Engineer: The target is a PPPDE domain-containing protein from Aspergillaceae: MSIKVSILVFKGDPLDYTKYRHTALFFEFPNGSTCTMHVEGAAGFFEFKTIDNYNPERSRSLTNKLIVAVLQDHISEEAIRGVVSRTPVKNTRQDMDWNCQNWVGDALARMVNSGHLNAAQKASAIDRMTDACLDAVDE

The starting antibody Fv, with heavy (HC) and light (LC) chains each numbered sequentially, is: VH: QVQLVQSGSEVKKPGASVTVSCKASGYNFTSSFLHWVRQAPGQGLEWIGWIDTRNGKTNYGQKFEDRVSMTRETSISTAYMELRSLRSDDTAVYYCLTTFPGLFGSLGYWGQGTLVTVSS VL: DIQMTQSPSTLSASVGDRVTITCRASQTIDDFLAWYQQKPGKAPNILIYKDNNLANGVPARFSGGGSGTEFTLTISGLQPDDFATYYCQQSGSGRLTFGQGTKVEIK

Structure prediction before any mutation:
């Protein structure tokens, strides 16, 4: 049984702008548990957070659950948490346009560098995440 | 660090208007929503509305829609709330607070509060 | 709109007590709620956001619980600094909705 990786995309609230759409990484483990990983906050004040056993299907703001990959059987939950949790959180003055969407891209790149994903899986996932965020209705 | 500094207390007569200001520092003012909340003496917290500081779009609580206006001046990172046609039951401490969009709602950073007293 | 109802309205307790404050939503909340502490003459301060995430500087004796329509704030080992009024708050659909508050007093 293998770990499944998805991107969650949520409508912006109170206004559904492309930039306000929130994204997170969602991991489904073989034992049935899940972990959601993301950054939350605002420009200059983002923090990395994890949520164990969050159920995204209960959210009225969820617009997409985009499957990134089913990982190879040897890749462990501990390895995933170690790689993803070390993804840099960019809070400098030069990072004012950086947000949770960029963090997801950076985390996927780290997973590629660690052998968890290939570059094609990352590129496809980022393209679909971008398209989902561009579906924002209040732009 | 995030800081919200509000204008000073006001004493007004019934029928007048009041404007409370809220100056932000320590973050990108246009990256968040700014809410106004009031608290009458001995009472709980009452949400008045929000303004999107980037574009000026507003959403007011139904109780306040015909009496409140919220604006901002981005060049000085300041939001304003005007409440018109004041009544004695508008006597309250008015707070601004900033919230940020995201999956988990808002970490609220509050201003110090502005006492508005409405009496003859 | 979602109504948030807190109970009890007032709670008398002694230093060292375990106290629990309940907040009930009028319908299932998709997003988690926050808990605030307010002392007289001061703005509210956030204690807990999203389930059981303690805000910076908040002691571990505070914890959040619950799901769906019923949520709790628990203070394990009440301290003198904890005598204050507590509010729950939800922010679904961009509208902030507060419970009416629970005052925790010295017994």
């Amino acid at each position: 049984m293998s770990i499944k990786v998805s991107i969650l995309v949520f409508k912006g609230d109170p206004l559904d702008y492309t930039k306000y759409r929130h994204t997170a990484l969602f991991f489904e483990f073989p034992n049935g548990s899940t972990c959601t990983m993301h950054v939350e906050g605002a420009a200059g004040f983002f923090e990395f957070k994890t949520i164990d056993n969050y159920n995204p299907e209960r959210s009225r703001s969820l617009t997409n659950k985009l499957i990134v990959a089913v990982l190879q059987d040897h890749i462990s939950e501990e390895a995933i948490r170690g790689v993803v949790s070390r993804t840099p959180v960019k809070n400098t003055r030069q990072d004012m346009d950086w947000n949770c969407q960029n963090w997801v891209g950076d985390a996927l790149a780290r997973m590629v560098n660690s052998g968890h994903l290939n570059a094609a899986q990352k590129a496809s996932a980022i393209d679909r995440m971008t398209d989902a965020c561009l579906d924002a209705v209040d732009e | 660090q995030v800081q919200l500094v509000q204008s000073g207390s006001e004493v007004k007569k019934p029928g007048a208007s009041v404007t409370v200001s809220c100056k932000a520092s320590g973050y990108n003012f246009t990256s968040s929503f700014l809410h106004w909340v009031r608290q009458a003496p001995g009472q709980g917290l009452e949400w008045i509305g929000w303004i999107d500081t980037r574009n000026g779009k507003t959403n007011y609580g139904q109780k306040f829609e015909d009496r409140v206006s919220m604006t901002r001046e981005t060049s000085i990172s300041t939001a304003y709330m005007e409440l018109r046609s004041l009544r004695s039951d508008d006597t309250a401490v008015y707070y601004c607070l900033t919230t940020f969009p995201g999956l988990f709602g808002s970490l609220g950073y509050w201003g110090q509060g502005t006492l508005v007293t409405v009496s003859s | 709109d979602i109504q948030m109802t807190q109970s009890p309205s007032t709670l008398s307790a002694s230093v060292g007590d375990r106290v629990t404050i309940t907040c009930r939503a009028s319908q299932t909340i998709d997003d988690f709620l926050a808990w605030y502490q307010q002392k007289p003459g001061k703005a509210p301060n956030i204690l807990i956001y999203k389930d059981n995430n303690l805000a910076n500087g908040v002691p571990a004796r505070f914890s959040g619980g619950g799901s769906g329509t019923e949520f709790t704030l628990t203070i394990s080992g009440l301290q003198p600094d904890d005598f204050a009024t507590y509010y729950c708050q939800q922010s679904g659909s961009g509208r902030l909705t507060f419970g009416q508050g629970t005052k925790v007093e010295i017994k």

Analyst: All structures and binding changes here are computed predictions, unconfirmed by measurement.

Engineer: Would glutamate in place of HC Phe33 change binding?

Analyst: Yes, it is predicted to weaken. This CDR-H1 ring rests against target Pro14, Leu15 and Tyr20, a largely nonpolar patch that probably disfavors charge. The glutamate's own placement is uncertain.

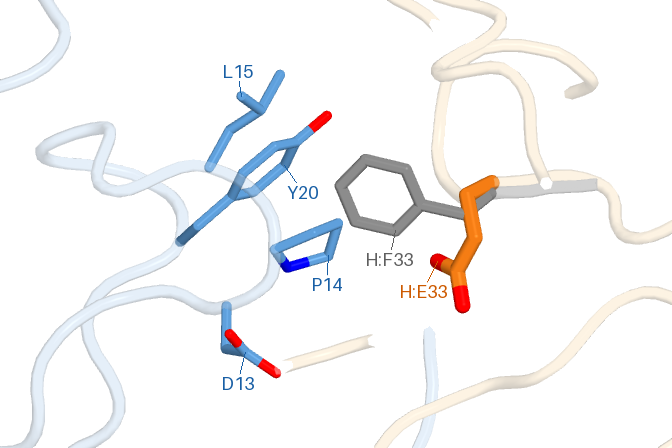
Glutamate in place of HC Phe33, overlaid on the earlier pose near target Pro14, Leu15 and Tyr20, with the old side chain gray, the new orange and the target blue. Here and below, any dashes link polar atoms that lie close in one sampled model; some don't hold up in repeat predictions, and the text doesn't count them.

Engineer: If we swap in asparagine for HC Tyr27, does the binder hold on differently?

Analyst: Not really, by prediction. This CDR-H1 position trades target Phe45 for Arg93 and Met96, while LC Lys50 gains a hydrogen bond to target Ser61. The gains may offset the loss.

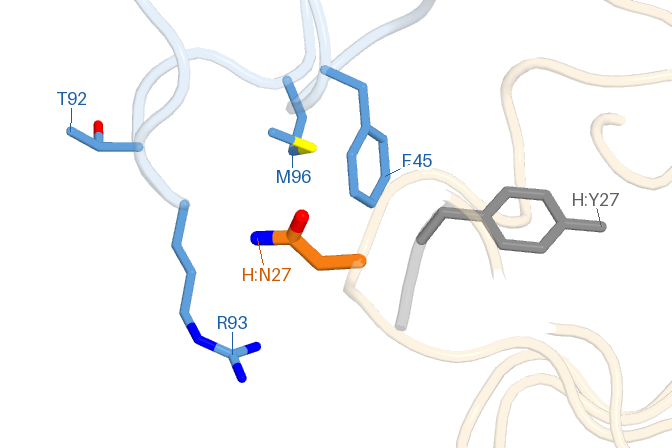
Asparagine in place of HC Tyr27, with target Phe45, Arg93 and Met96.

Engineer: Do phenylalanine in place of HC Asp52 and threonine in place of LC Ile29 strengthen binding?

Analyst: No, predicted binding stays about the same. In CDR-H2, the aspartate grazes target Tyr17, whereas the ring lies against Leu15, Tyr17 and Tyr20. The CDR-L1 threonine brushes target Arg60. However, HC Phe33 loses target Tyr20 and HC Arg54 nears the like-charged target Lys19, possibly cancelling any benefit.

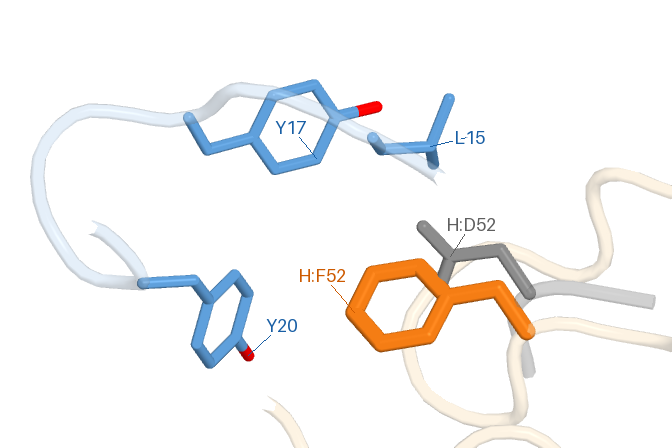
Phenylalanine in place of HC Asp52, with target Leu15, Tyr17 and Tyr20.

Engineer: Would alanine in place of HC Gly105, with tyrosine in place of LC Lys50, change binding?

Analyst: Yes, predicted binding is stronger, making this the running best. Neither original residue touches the target consistently. The CDR-H3 alanine skims target Gly41, while the CDR-L2 tyrosine leans on target Tyr54 and hydrogen-bonds to it, Ser59 and Ser61. A ring with a hydroxyl plausibly suits that surface, but neither substitution is tested alone.

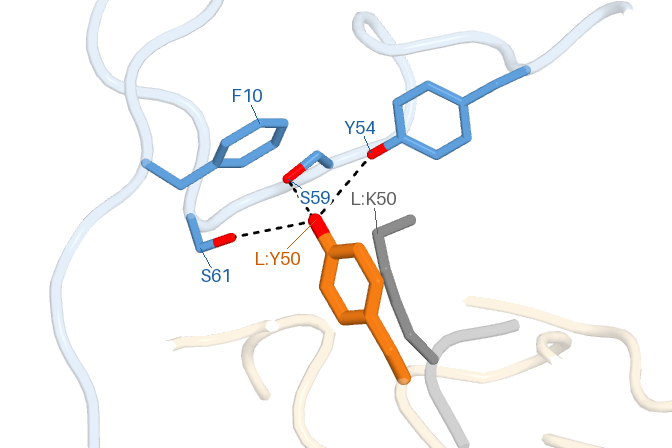
Tyrosine in place of LC Lys50, the old binder overlaid on the new pose, with target Tyr54, Ser59 and Ser61.

Engineer: With valine in place of LC Asn53, does the binder hold on differently?

Analyst: Not really; its expected hold matches the running best. This CDR-L2 position goes from no lasting contact to brushing target Ile51, probably too little burial to matter.

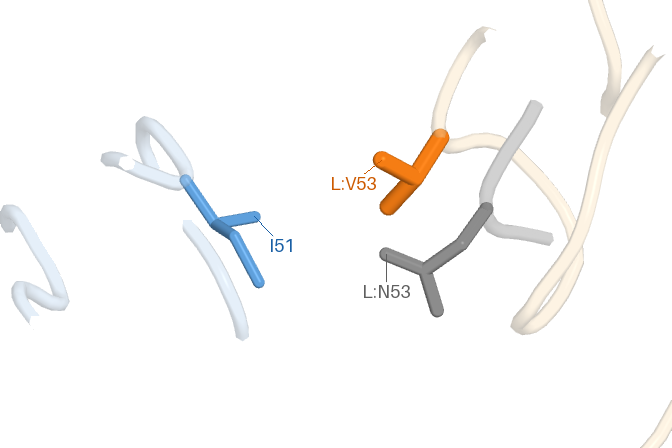
Valine in place of LC Asn53, with target Ile51.

Engineer: Does methionine in place of HC Phe100 strengthen binding?

Analyst: No, modelled binding gets weaker. The CDR-H3 ring sits against target Ala42 and Phe45, and methionine cannot be placed reliably. A flat, rigid side chain may fit better than a flexible one.

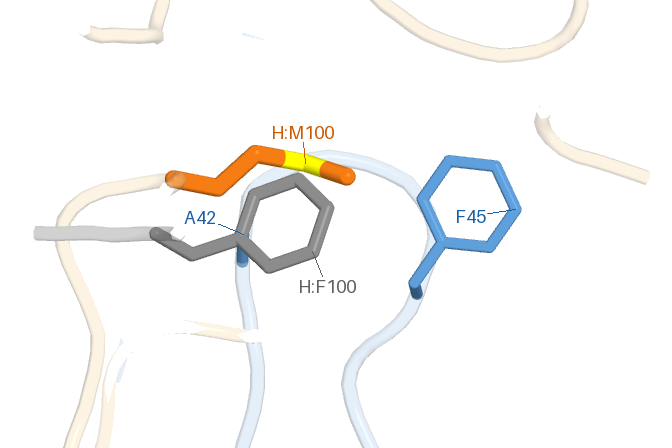
Methionine in place of HC Phe100, with target Ala42 and Phe45.

Engineer: Would leucine in place of LC Ile29 change binding?

Analyst: No, essentially no change is predicted. A faint contact with target Arg60 becomes a backbone hydrogen bond, which needs no particular side chain.

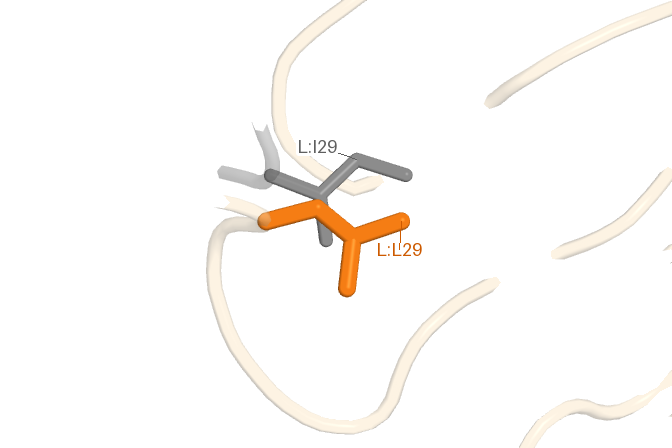
Leucine in place of LC Ile29, with no target residue close enough to draw.

Engineer: If we swap in leucine for LC Gly94, does the hold change?

Analyst: Yes, the predicted hold is far weaker. This CDR-L3 glycine just reaches target Pro14. Leucine's placement is uncertain, but it may crowd the site or disturb a turn that needs glycine.

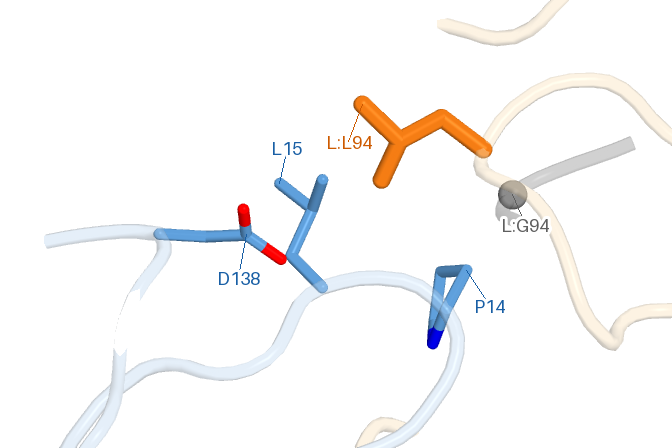
Leucine in place of LC Gly94, with target Pro14, Leu15 and Asp138.

Engineer: Does lysine in place of HC Leu103 strengthen binding?

Analyst: Yes, greatly, by prediction, and this becomes the running best. Both residues at this CDR-H3 position lie against target Phe10, but lysine adds hydrogen bonds to target Ser59 and Ser61. Its carbon chain apparently preserves the nonpolar contact while its amine reaches the serines.

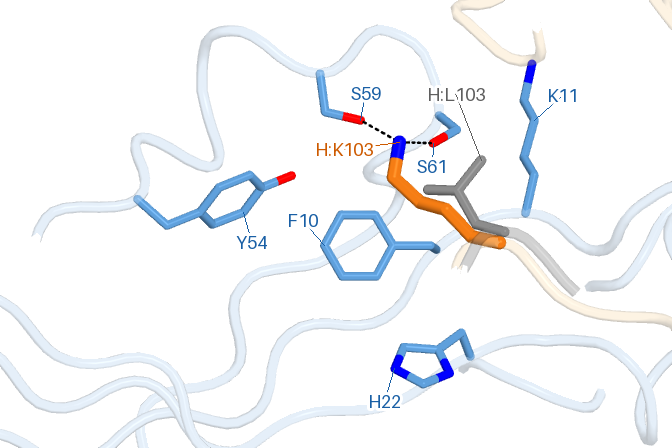
Lysine in place of HC Leu103, with target Phe10, Ser59 and Ser61.

Engineer: Would glutamine in place of HC Phe104, with tyrosine in place of LC Asp30, change binding?

Analyst: Yes, predicted binding is far weaker. The CDR-H3 phenylalanine nestles among target Phe10, His22, His38 and Glu40, with a backbone hydrogen bond to Gly41; glutamine touches only Glu40 and Gly41. In CDR-L1, tyrosine meets target Lys11, Arg60 and Ser61 but forfeits aspartate's salt bridge to Lys11. HC Lys103 also loses its serine bonds. Either substitution could be responsible.

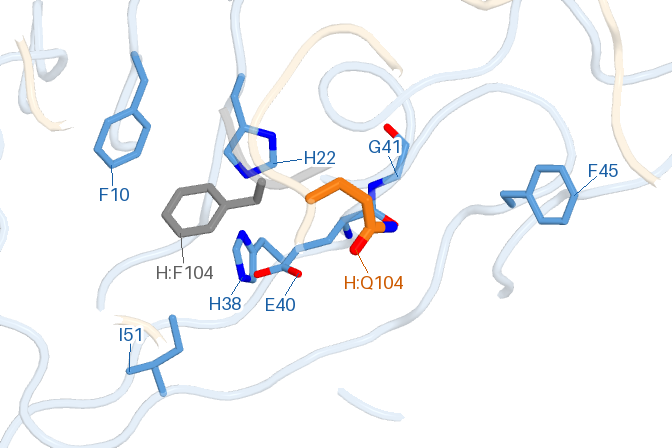
Glutamine in place of HC Phe104, with target Phe10, His22, His38, Glu40 and Gly41.

Engineer: With tyrosine in place of HC Arg54, does the binder hold on differently?

Analyst: Not really, in the prediction. Arginine grazes target Tyr20 and tyrosine grazes Lys19, so this CDR-H2 position seems peripheral.

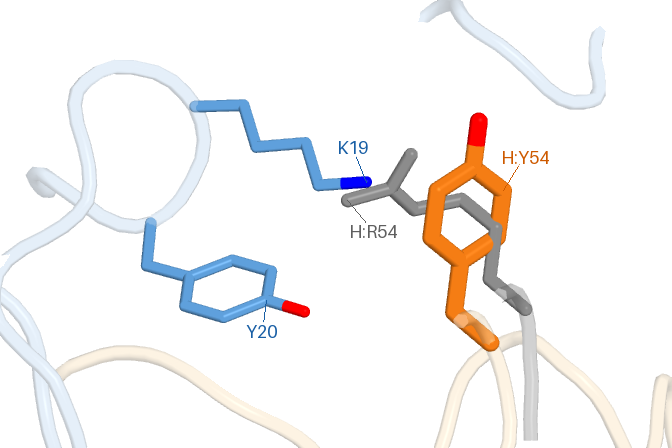
Tyrosine in place of HC Arg54, with target Lys19 and Tyr20.

Engineer: Does leucine in place of HC Asp52 strengthen binding?

Analyst: Yes, predicted binding strengthens, giving a new running best. Aspartate skims target Tyr20, and leucine skims Tyr17 too, which hardly explains the gain. Losing a charge beside these rings may help, although the earlier paired variant with phenylalanine brings no net benefit.

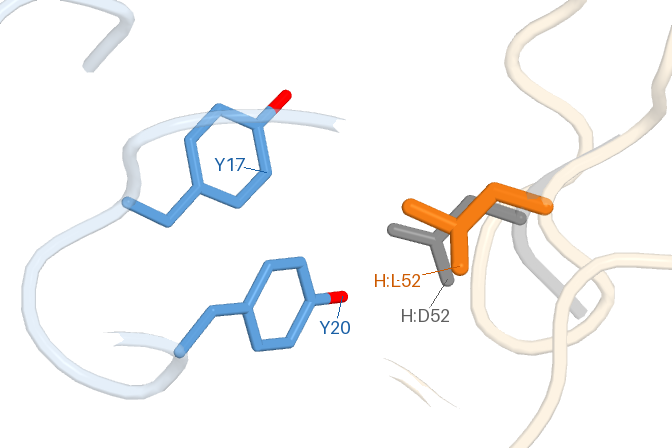
Leucine in place of HC Asp52, with target Tyr17 and Tyr20.

Engineer: Would serine in place of HC Tyr27, with tyrosine in place of HC Phe100, change binding?

Analyst: No, computed binding is essentially unchanged. Serine retains the contact with target Phe45, while the new tyrosine keeps Ala42 but loses Phe45. This fits a tolerant position 27 and a preference for a ring at 100.

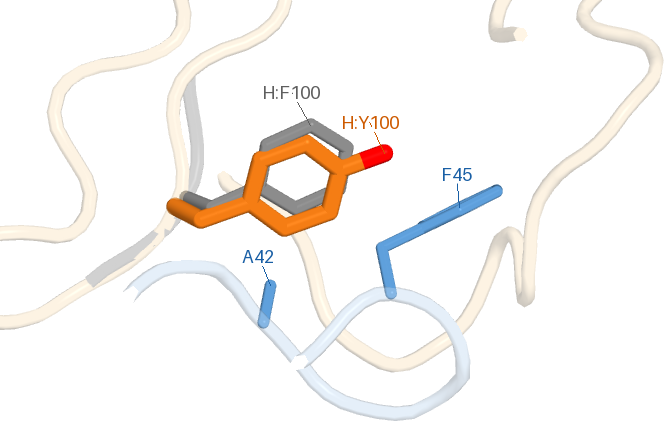
Tyrosine in place of HC Phe100, with target Ala42 and Phe45.

Engineer: If we swap leucine back in for HC Lys103, does the hold change?

Analyst: Yes, the predicted hold drops sharply. Leucine touches target Phe10, Asp13 and Ser61 but cannot make the serine hydrogen bonds. LC Asp30's salt bridge and HC Phe104's backbone bond also disappear, suggesting that lysine steadies the surrounding interface.

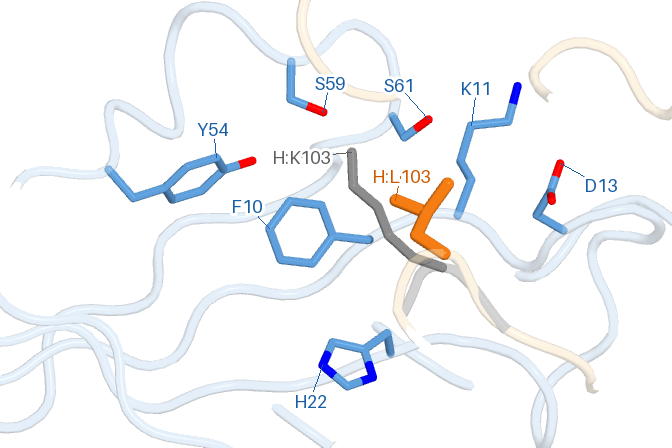
Leucine in place of HC Lys103, with target Phe10, Asp13, Ser59 and Ser61.

Engineer: Do glutamine in place of HC Asn28 and alanine in place of LC Asp31 strengthen binding?

Analyst: No, expected binding gets weaker. Glutamine preserves the CDR-H1 contact with target Met96, but alanine loses the CDR-L1 aspartate's hydrogen bonds to target Ser59 and Ser61. That is the likelier cause, though the pairing leaves it unproven.

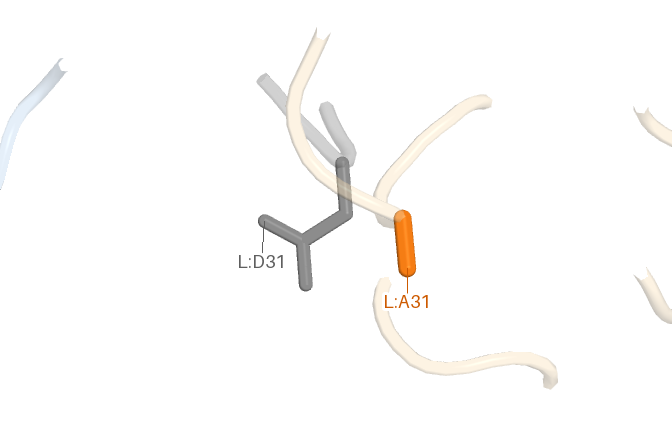
Alanine in place of LC Asp31, the old binder overlaid on the new pose, with no target residue close enough to draw.

Engineer: Would glycine in place of HC Ser32 change binding?

Analyst: No, the prediction is essentially unchanged. Neither residue makes lasting target contact from this CDR-H1 position, and a new hydrogen bond from LC Asp51 to target Tyr54 brings no evident gain.

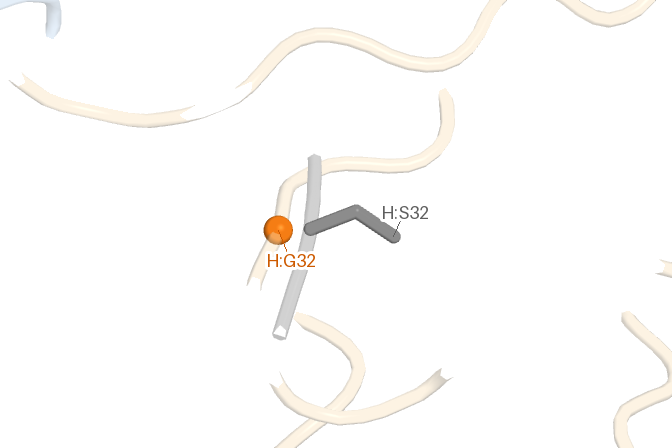
Glycine in place of HC Ser32, with no target residue close enough to draw.

Engineer: With tyrosine in place of HC Pro101, does the binder hold on differently?

Analyst: Yes, its modelled hold is far weaker. Proline rests on target Tyr20, and tyrosine reaches Tyr17 as well. Yet HC Gly102 loses its backbone bond to target Asp13, HC Phe33 leaves target Tyr20, and HC Asn28 leaves target Met96. Proline probably maintains the shape of CDR-H3.

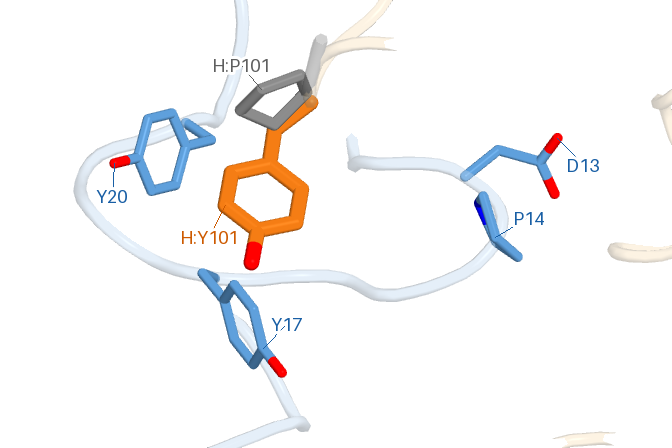
Tyrosine in place of HC Pro101, with target Asp13, Tyr17 and Tyr20.

Engineer: Which design is best overall?

Analyst: It carries HC Leu52, Lys103 and Ala105 with LC Tyr50, and is predicted to bind far better than the start, with a confidently modelled interface: VH: QVQLVQSGSEVKKPGASVTVSCKASGYNFTSSFLHWVRQAPGQGLEWIGWILTRNGKTNYGQKFEDRVSMTRETSISTAYMELRSLRSDDTAVYYCLTTFPGKFASLGYWGQGTLVTVSS VL: DIQMTQSPSTLSASVGDRVTITCRASQTIDDFLAWYQQKPGKAPNILIYYDNNLANGVPARFSGGGSGTEFTLTISGLQPDDFATYYCQQSGSGRLTFGQGTKVEIK

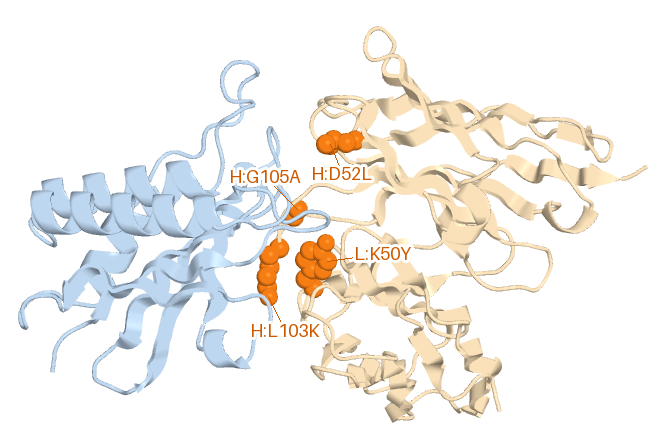
The final complex, with the target pale blue, the binder pale orange and side chains that differ from the start as orange spheres.

Engineer: What does this target want from a binder?

Analyst: The predictions favor lysine at HC 103, spanning target Phe10 to Ser59 and Ser61. They favor aromatic rings at HC 33 against target Pro14, Leu15 and Tyr20, and at HC 100 beside target Ala42, plus leucine over aspartate at HC 52.

Paired substitutions suggest, less firmly, phenylalanine at HC 104 among target Phe10, His22 and His38, and aspartates at LC 30 and 31 for target Lys11 and the serines. The same caution applies to HC Ala105 and LC Tyr50, which hydrogen-bonds to target Asp13 in the final model.

HC 27, 32 and 54 and LC 29 and 53 appear tolerant. The predictions argue against negative charge at HC 33, a purely nonpolar side chain at HC 103, and bulky replacements for HC Pro101 or LC Gly94.